Nanobody mutants against Streptomyces ferrous iron transport protein A

The target was ferrous iron transport protein A from Streptomyces.

Target sequence, possibly a single domain: MEPVRKKDIHMTIRYYLSFSMDPLMPREGEGDFNFFALGDGEINSTGGTVVRLDPGQQGSLDVCTSDTRYVRRLEVAELTPGTQLCVVNKGNVGLIEIRALPDPKAPSSYLTFDATIWRQAIRSQ

Starting nanobody, numbered sequentially along the chain: QVQLQESGGGLVQPGGSLRLSCTASESLYKRALMGWYRQISGKERELVARISVGFAWTDYSDSVKGRFTITRDNTKNTVYLQMNSLKRGDTAVYYCNAQTWEDYEFVDIWGQGTQVTVSS

This is the structural model for those sequences.
């Protein structure tokens, strides 16, 4: 299965990425990978789960579908450049690599990341 | 038990000012989007203002822009609503709101409300 890949995605607070949308770009609202204005900034998935991989761990479809450490949210303060996240939602699997964190003092600051998405990688059963 | 404690309502003449305060528990405050809603008699509850506690981001309804200012003090887990140039149409019960994300959906936690009355 060949994933959809996009590098250097810039996503501001209150925006989300849909794993099934074309073009693959952030929009205001909520979906598969959200950046919310909750607390110190929150990353979550509407109806899905997130795993923060260990430092140095390389994500893959196999890793993202087998990891049981999933959570329903992460704080932006838990992230650093190079952090990899697995996001699983409605059969889609996303590997997110954080490239840059938003500046909390700048209204136009962005979470910057690369995405590798395996669409319909998990059967709904 | 998570709670919001509001204060600062009252009676004021048109053109006057009031400041509302809302304090949340630490565990709620650091997870929430904080804000104020109001319910004008006979109408549905509506957004007034909300503020990120972690980022330089605020959101105001059009009816209050330029007159109301929401601010925060993270050392006190408290948000404030400064209401200036009050109009009779601002008369309402004002509710502090803390919005969190639980189990795939937003959850709203509400204060008990404080009455603001603008009357001569």
């Amino acid at each position: 299965m060949e994933p959809v890949r996009k590098k250097d995605i810039h996503m501001t607070i209150r925006y989300y990425l849909s794993f099934s949308m074309d073009p693959l770009m952030p929009r205001e609202g909520e979906g598969d990978f959200n950046f919310f204005a909750l607390g110190d900034g929150e990353i979550n998935s509407t109806g899905g789960t997130v795993v923060r991989l260990d430092p140095g761990q390389q994500g893959s479809l196999d890793v993202c579908t087998s990891d049981t450490r999933y959570v329903r949210r992460l704080e932006v303060a838990e992230l650093t450049p190079g952090t990899q996240l697995c996001v699983v939602n409605k059969g889609n699997v996303g590997l997110i690599e954080i490239r840059a964190l938003p500046d909390p003092k700048a209204p136009s600051s962005y979470l910057t990341f690369d995405a590798t998405i395996w669409r319909q990688a998990i059967r709904s059963q | 038990q998570v709670q919001l404690q509001e204060s600062g309502g009252g009676l004021v003449q048109p053109g006057g000012s009031l400041r509302l305060s809302c304090t949340a528990s630490e565990s709620l405050y650091k997870r929430a989007l904080m804000g104020w809603y109001r319910q004008i008699s006979g109408k549905e509850r509506e957004l007034v203002a909300r503020i990120s506690v972690g980022f330089a981001w605020t959101d105001y309804s059009d009816s209050v822009k330029g007159r109301f200012t929401i601010t925060r003090d993270n050392t006190k887990n408290t948000v404030y609503l400064q209401m200036n140039s009050l109009k009779r149409g601002d008369t309402a019960v004002y509710y502090c709101n803390a919005q969190t994300w639980e189990d795939y959906e937003f959850v709203d936690i509400w204060g008990q409300g404080t009455q603001v009355t603008v009357s001569s």

None of these binders was made or assayed; all structures and binding effects are predictions.

1. Mutant S52Q. Predicted outcome: a large loss of affinity. Ser52, in the binder's CDR2, had only grazed target Ala37 and Gly39. With glutamine there, the nanobody could not be placed reliably on the target. The longer side chain probably lacked room so close to the target backbone, and the starting design remained the current lead.

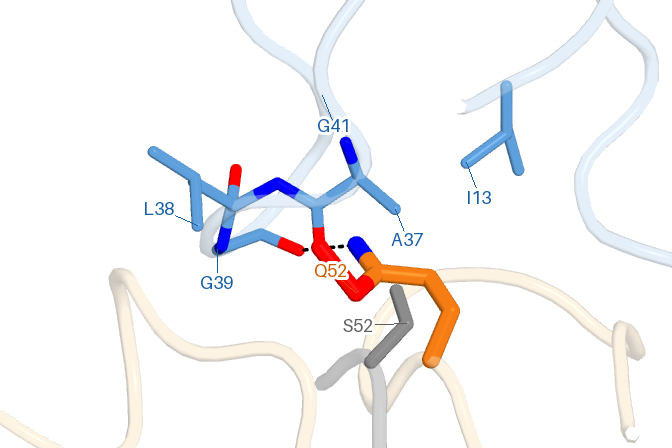
S52Q near target Ala37, Leu38 and Gly39, with the old side chain in gray, the new one in orange and target residues in blue. These views use one predicted model apiece and draw its polar contacts as dashes; the discussion ignores those that don't recur across predictions.

2. If W101Y+Y104F were made, binding would probably be about the same. In the binder's CDR3, Trp101 had rested against target Phe36, Asn44 and Thr46; Tyr101 stayed on Phe36 and Asn44 and hydrogen-bonded to target Glu30 and Thr46. Binder Tyr104 had contacted target Gly47, Gly48 and Arg72, with a hydrogen bond to the arginine, whereas Phe104 lay on Thr46 and Gly47 without that bond. Gains and losses may have cancelled, and neither mutation was kept.

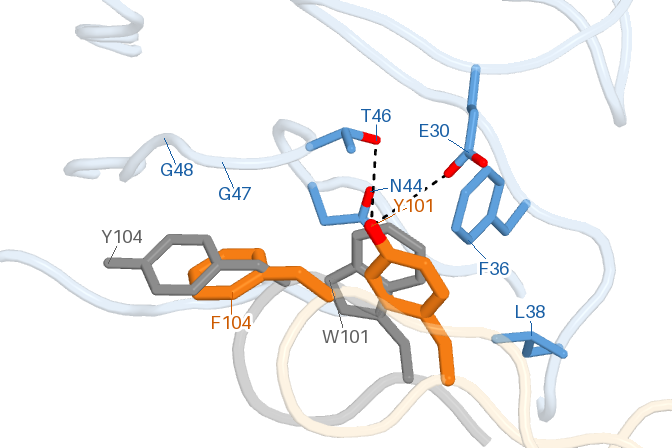
W101Y+Y104F with target Glu30, Phe36, Asn44, Thr46 and Gly47.

3. Entry V53Y — predicted effect: unfavorable for binding. Val53 of the binder's CDR2 had sat against target Gly39, where the absence of a side chain allows a close approach. The mutant had no dependable binding geometry, perhaps because a phenol ring was too large for that spot. Valine stayed.

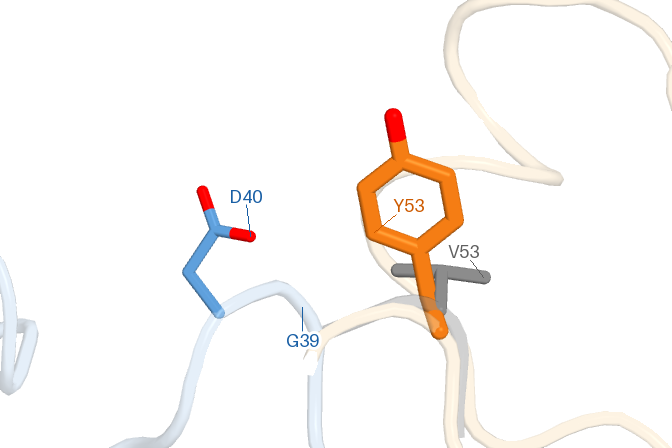
V53Y beside target Gly39 and Asp40.

4. Mutant L33W. Predicted outcome: a steep drop in affinity. Binder Leu33, in CDR1, had made only glancing contact with target Ala37, Leu38 and Gly39. Tryptophan gave no credible complex and was discarded. Light contact evidently did not imply enough free space for an indole.

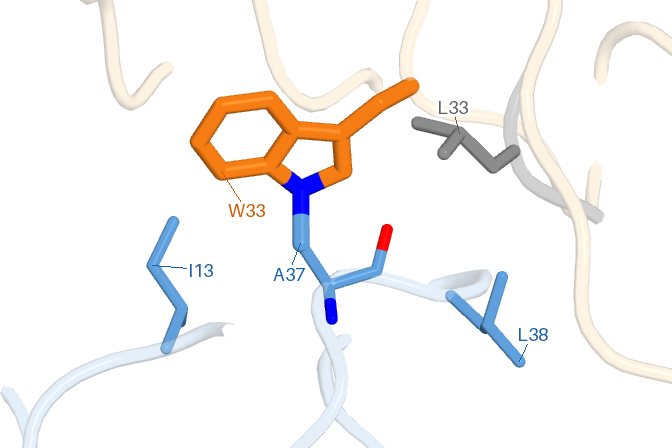
L33W with target Ile13, Ala37 and Leu38.

5. If A32Y were made, binding would probably be severely compromised. The backbone of binder Ala32, in CDR1, had hydrogen-bonded to the backbone of target Gly39. Such a bond needs the chains close together, and a bulky ring may have held them apart or distorted the loop. The mutant's placement was uncertain, so this remained an inference. Alanine was retained.

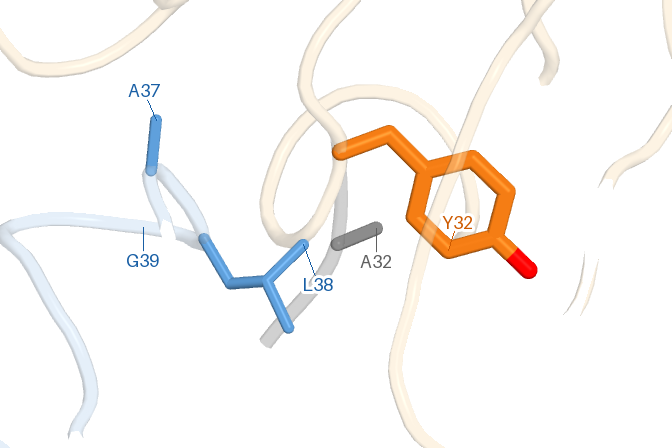
A32Y next to target Ala37, Leu38 and Gly39.

6. Entry Y29N — predicted effect: strongly unfavorable for binding. Tyr29 of the binder's CDR1 had no persistent contact with the target, yet asparagine left the complex poorly defined. The contacts did not explain this result, and the mutation was dropped.

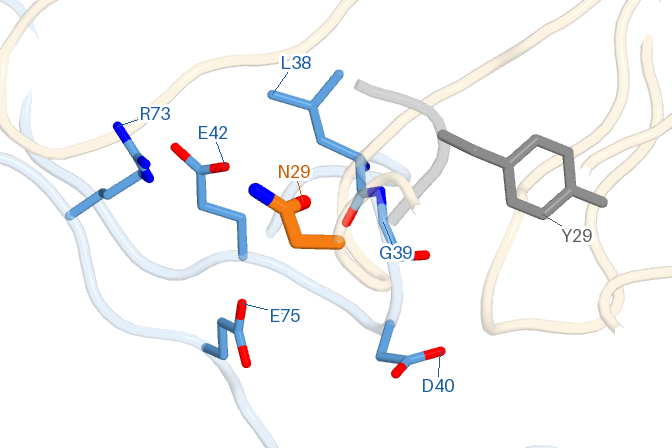
Y29N overlaid on the earlier design's pose, with target Leu38, Gly39, Asp40 and Arg73.

7. Mutant Y29V. Predicted outcome: a large loss of affinity. A small hydrophobic residue at the same binder position likewise gave no trustworthy pose, so polarity alone seemed an unlikely cause. The tyrosine ring may have supported the shape of CDR1 from within the nanobody. The current lead was unchanged.

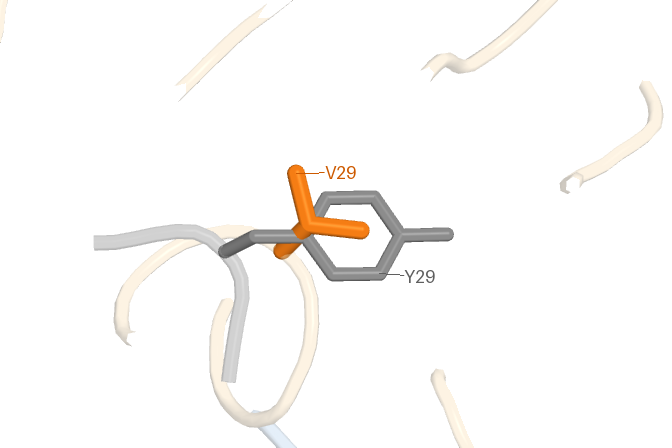
Y29V overlaid on the earlier design's pose, with no target residue near enough to draw.

8. If F55N were made, binding would probably be much weaker. Phe55, in the binder's CDR2, had nestled among target Ile13, Phe35, Asp40, Gly41, Pro102 and Pro104. With asparagine, no convincing bound arrangement emerged. A small polar amide presumably suited this largely nonpolar pocket poorly, since burying it means shedding water with little in return. It was not adopted.

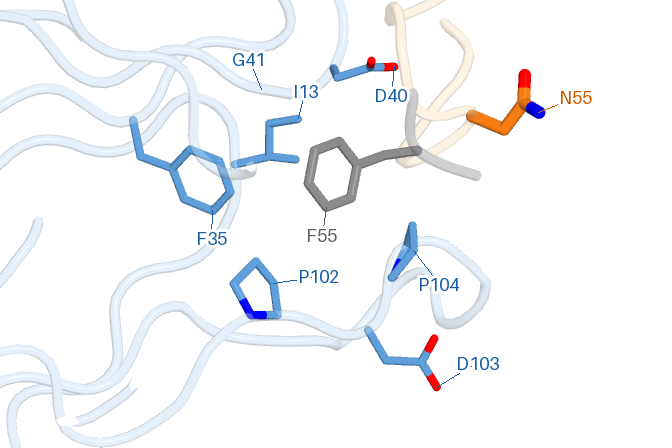
F55N superposed on the earlier design's pose, among target Ile13, Phe35, Gly41 and Pro104.

9. Entry Y29Q — predicted effect: highly unfavorable for binding. Glutamine reaches further than asparagine or valine, but it too left the nanobody without a settled position and was rejected. Binder Tyr29 had no lasting target contact to lose, so a structural role for its ring remained a plausible but unproven explanation.

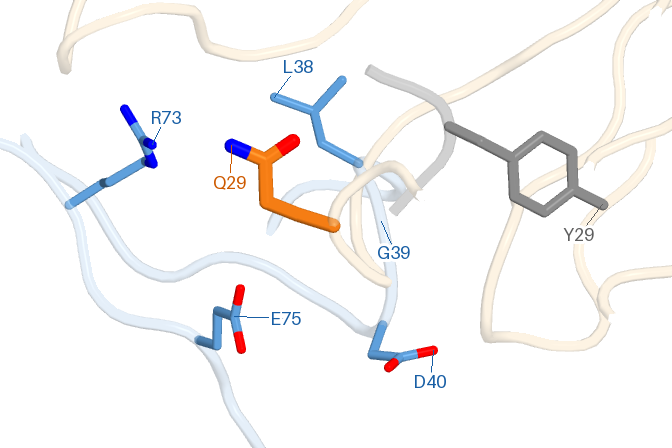
Y29Q superposed on the earlier design's pose, with target Gly39, Asp40, Arg73 and Glu75.

10. Mutant F55L. Predicted outcome: a gain of affinity. Binder Leu55 kept the phenylalanine's contacts with target Ile13, Phe35, Asp40, Gly41 and Pro104, giving up Pro102. Nearby, binder Leu33 settled against target Leu38. Taken with the asparagine result, this suggested that the pocket needed a hydrophobic side chain but not an aromatic one. The mutant became the current lead.

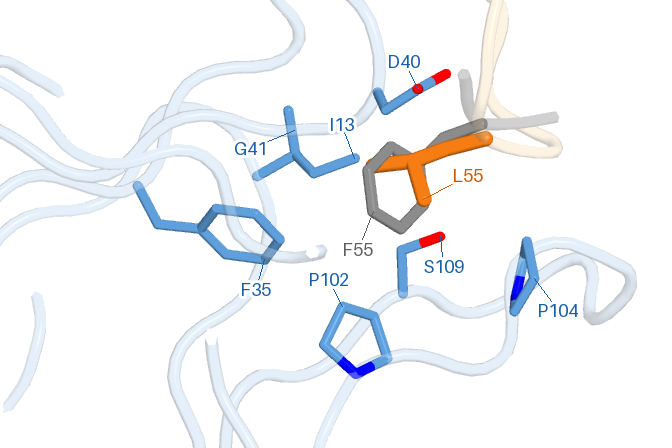
F55L among target Ile13, Phe35, Asp40, Gly41, Pro102 and Pro104.

11. If A56I+F106E were made in the current lead, binding would probably be badly impaired. Binder Ala56, in CDR2, had shared a backbone hydrogen bond with target Pro104 and touched Lys105, while binder Phe106, in CDR3, had covered target Phe36 and Leu38. The mutant could not be positioned with confidence and was set aside. Isoleucine may have crowded the backbone pairing, or glutamate may have put a charge on a nonpolar patch; their effects could not be separated.

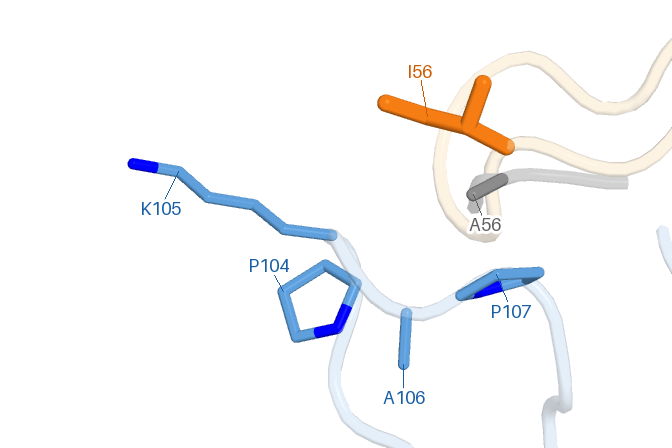
A56I laid onto the earlier design's pose, beside target Pro104, Lys105, Ala106 and Pro107.

12. Entry Y104G — predicted effect: favorable for binding. Binder Tyr104 had lain across target Gly47, Gly48 and Arg72 and hydrogen-bonded to Arg72, whereas Gly104 merely brushed target Thr46. Elsewhere, binder Leu55 reached target Pro102, and binder Phe106 lost its contact with target Leu38. These changes did not account for the gain, although glycine may have let CDR3 adopt a less strained shape. Y104G joined F55L in the current lead.

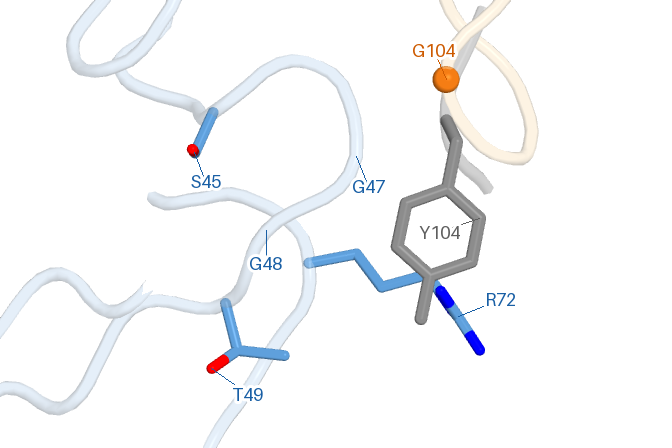
Y104G near target Ser45, Gly47, Gly48 and Arg72.

13. Mutant R31L. Predicted outcome: a major loss of affinity. Arg31 of the binder's CDR1 had stood near target Arg73, an apparently repulsive pairing of positive charges. Leucine removed that charge, yet no reliable complex resulted, which the contacts did not explain. Arginine may have mattered for the loop's shape or solvation, and it was kept.

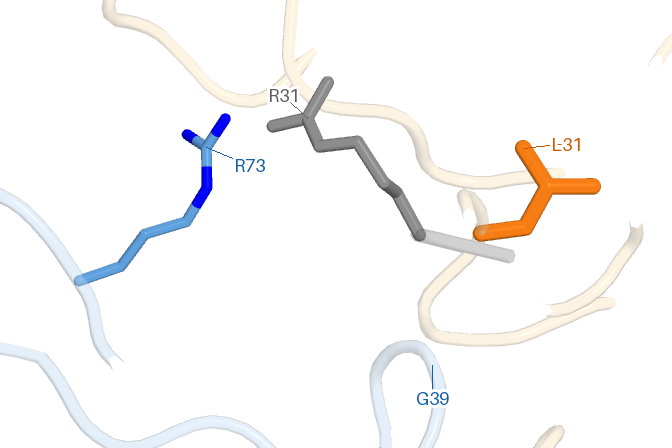
R31L laid onto the earlier design's pose, with target Gly39 and Arg73.

14. If W101F were made, binding would probably be improved. Binder Trp101 had been touching target Glu30, Phe36, Asn44 and Thr46. Phe101 lay against Asn44, Thr46 and Arg72 and preserved a backbone hydrogen bond to target Arg73. New hydrogen bonds linked binder Ser52 to the backbone of target Gly39, and the backbone of binder Gly104 to that of target Gly47. Binder Leu55 leaned onto target Gly41 and away from Phe35 and Pro102. The smaller ring may have let the loops seat more closely, and it was carried forward.

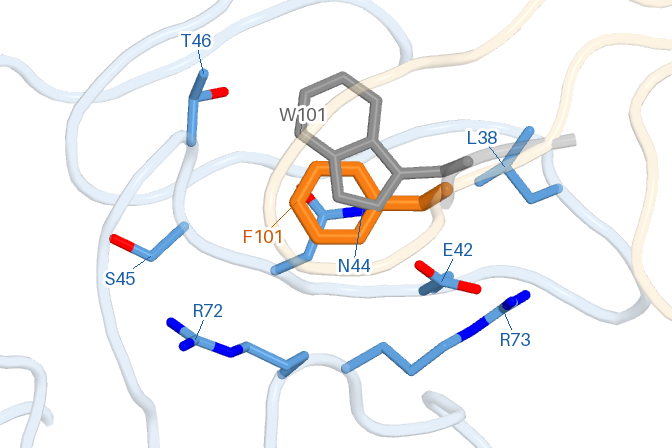
W101F with target Asn44, Thr46, Arg72 and Arg73.

15. Entry Q99L+T100I — predicted effect: favorable for binding. In the binder's CDR3, Leu99 contacted target Phe36 and Leu38 as Gln99 had, and Ile100, like Thr100, only skimmed Leu38. Target Arg73 lost its hydrogen bond with binder Phe101 and its salt bridge with binder Glu102, but was also no longer close to the like charge of binder Arg31. Leucine plausibly matched the nonpolar patch better than an amide, though neither mutation was examined alone. Both entered the current lead.

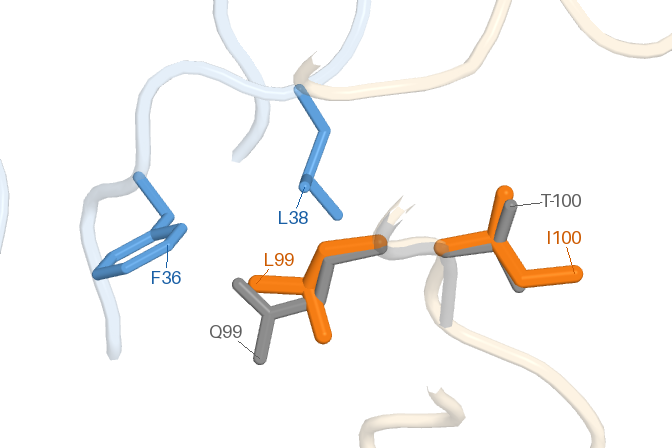
Q99L+T100I beside target Phe36 and Leu38.

16. Mutant S52N. Predicted outcome: a sharp fall in affinity. In the current lead, binder Ser52 hydrogen-bonded to the backbone of target Gly39. Asparagine can also form hydrogen bonds, but like glutamine it yielded no well-defined complex. The site appeared to fit a small hydroxyl and neither of the larger amides, so serine stayed.

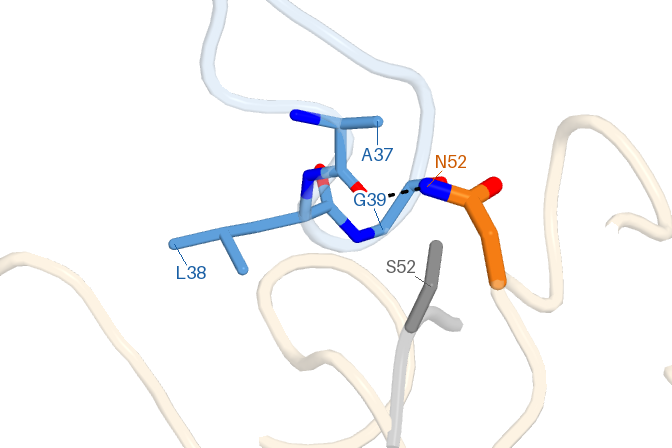
S52N near target Ala37, Leu38 and Gly39.

17. If F101S+F106V were made, binding would probably be greatly weakened. At binder position 101, serine traded the ring's packing against target Asn44 and Thr46 for a hydrogen bond to target Glu42. Binder Val106 held on to target Phe36 but no longer reached Glu30 or Leu38. Binder Leu55 exchanged target Pro104 for Phe35, binder Leu33 left target Phe36, and the bond from binder Ser52 to target Gly39 disappeared. Removing both rings seemed to loosen the interface well beyond CDR3, though the share of each was unknown. Neither mutation was kept.

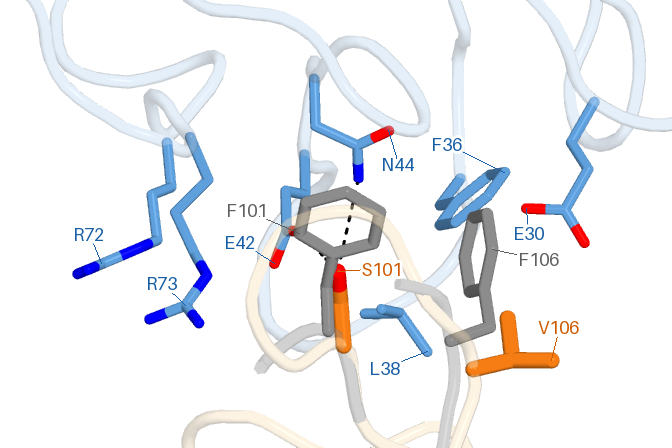
F101S+F106V with target Glu30, Phe36, Leu38, Glu42 and Asn44.

18. Entry A32M — predicted effect: strongly unfavorable for binding. Binder Met32 preserved alanine's backbone hydrogen bond with target Gly39, and binder Ser52 gained one to the backbone of target Ala37. However, binder Arg31 now pressed against the positively charged target Arg73. As with tyrosine, extra bulk at position 32 may have displaced CDR1, here bringing like charges together. The mutation was rejected.

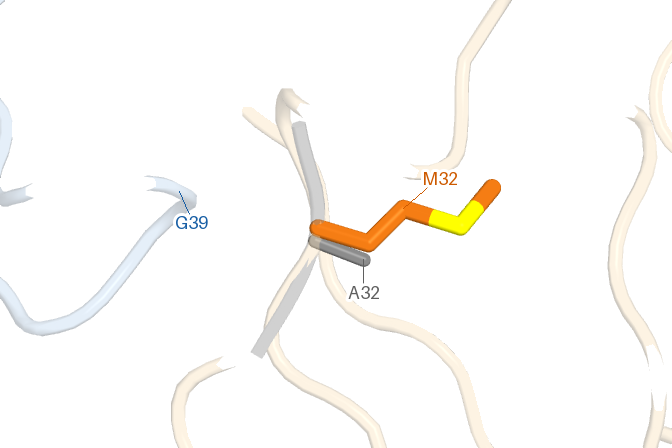
A32M beside target Gly39.

The best design carried F55L+Q99L+T100I+W101F+Y104G. It was predicted to bind far better than the starting nanobody, and its interface was modelled with confidence.

Final sequence: QVQLQESGGGLVQPGGSLRLSCTASESLYKRALMGWYRQISGKERELVARISVGLAWTDYSDSVKGRFTITRDNTKNTVYLQMNSLKRGDTAVYYCNALIFEDGEFVDIWGQGTQVTVSS

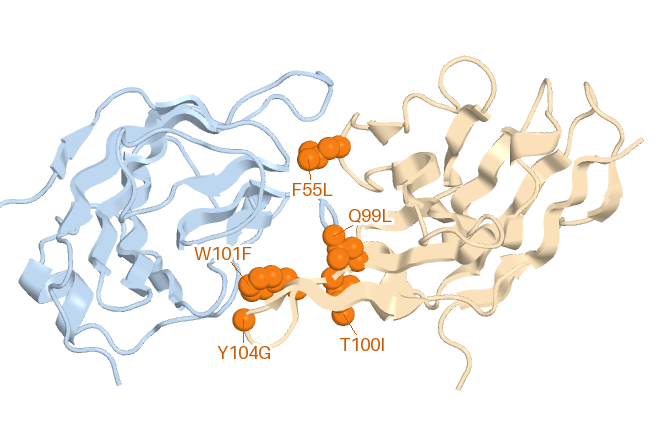
The whole final complex, with the target in pale blue, the binder in pale orange and side chains that differ from the start as orange spheres.

Overall, the predictions favored a close fit around target Gly39. Binder Ala32 and Gly54 paired with it backbone to backbone, Ser52 added a hydrogen bond, and Val53 and Leu33 packed on or beside it. Larger side chains at binder positions 32, 33, 52 and 53 were consistently disfavored.

Around that center, the predictions favored hydrophobic side chains of moderate size: binder Leu55 against target Asp40, Gly41 and Pro104, binder Leu99 and Phe106 over target Phe36 and Leu38, and binder Phe101 on target Asn44 and Thr46. Glycine was preferred to tyrosine at binder position 104, where the backbone ultimately bonded to target Gly47. The final model also had binder Ala56 bonded to the backbone of target Pro104, binder Trp57 on target Ile13, Arg14 and Ala37, and binder Asp59 in a salt bridge with Arg14, although none of these was varied alone.

The predictions argued against a polar amide at binder position 55, shrinking Phe101 and Phe106 together, and combining a bulkier residue at 56 with a negative charge at 106. They also favored leaving binder Tyr29 and Arg31 in place, however dispensable their target contacts made them look.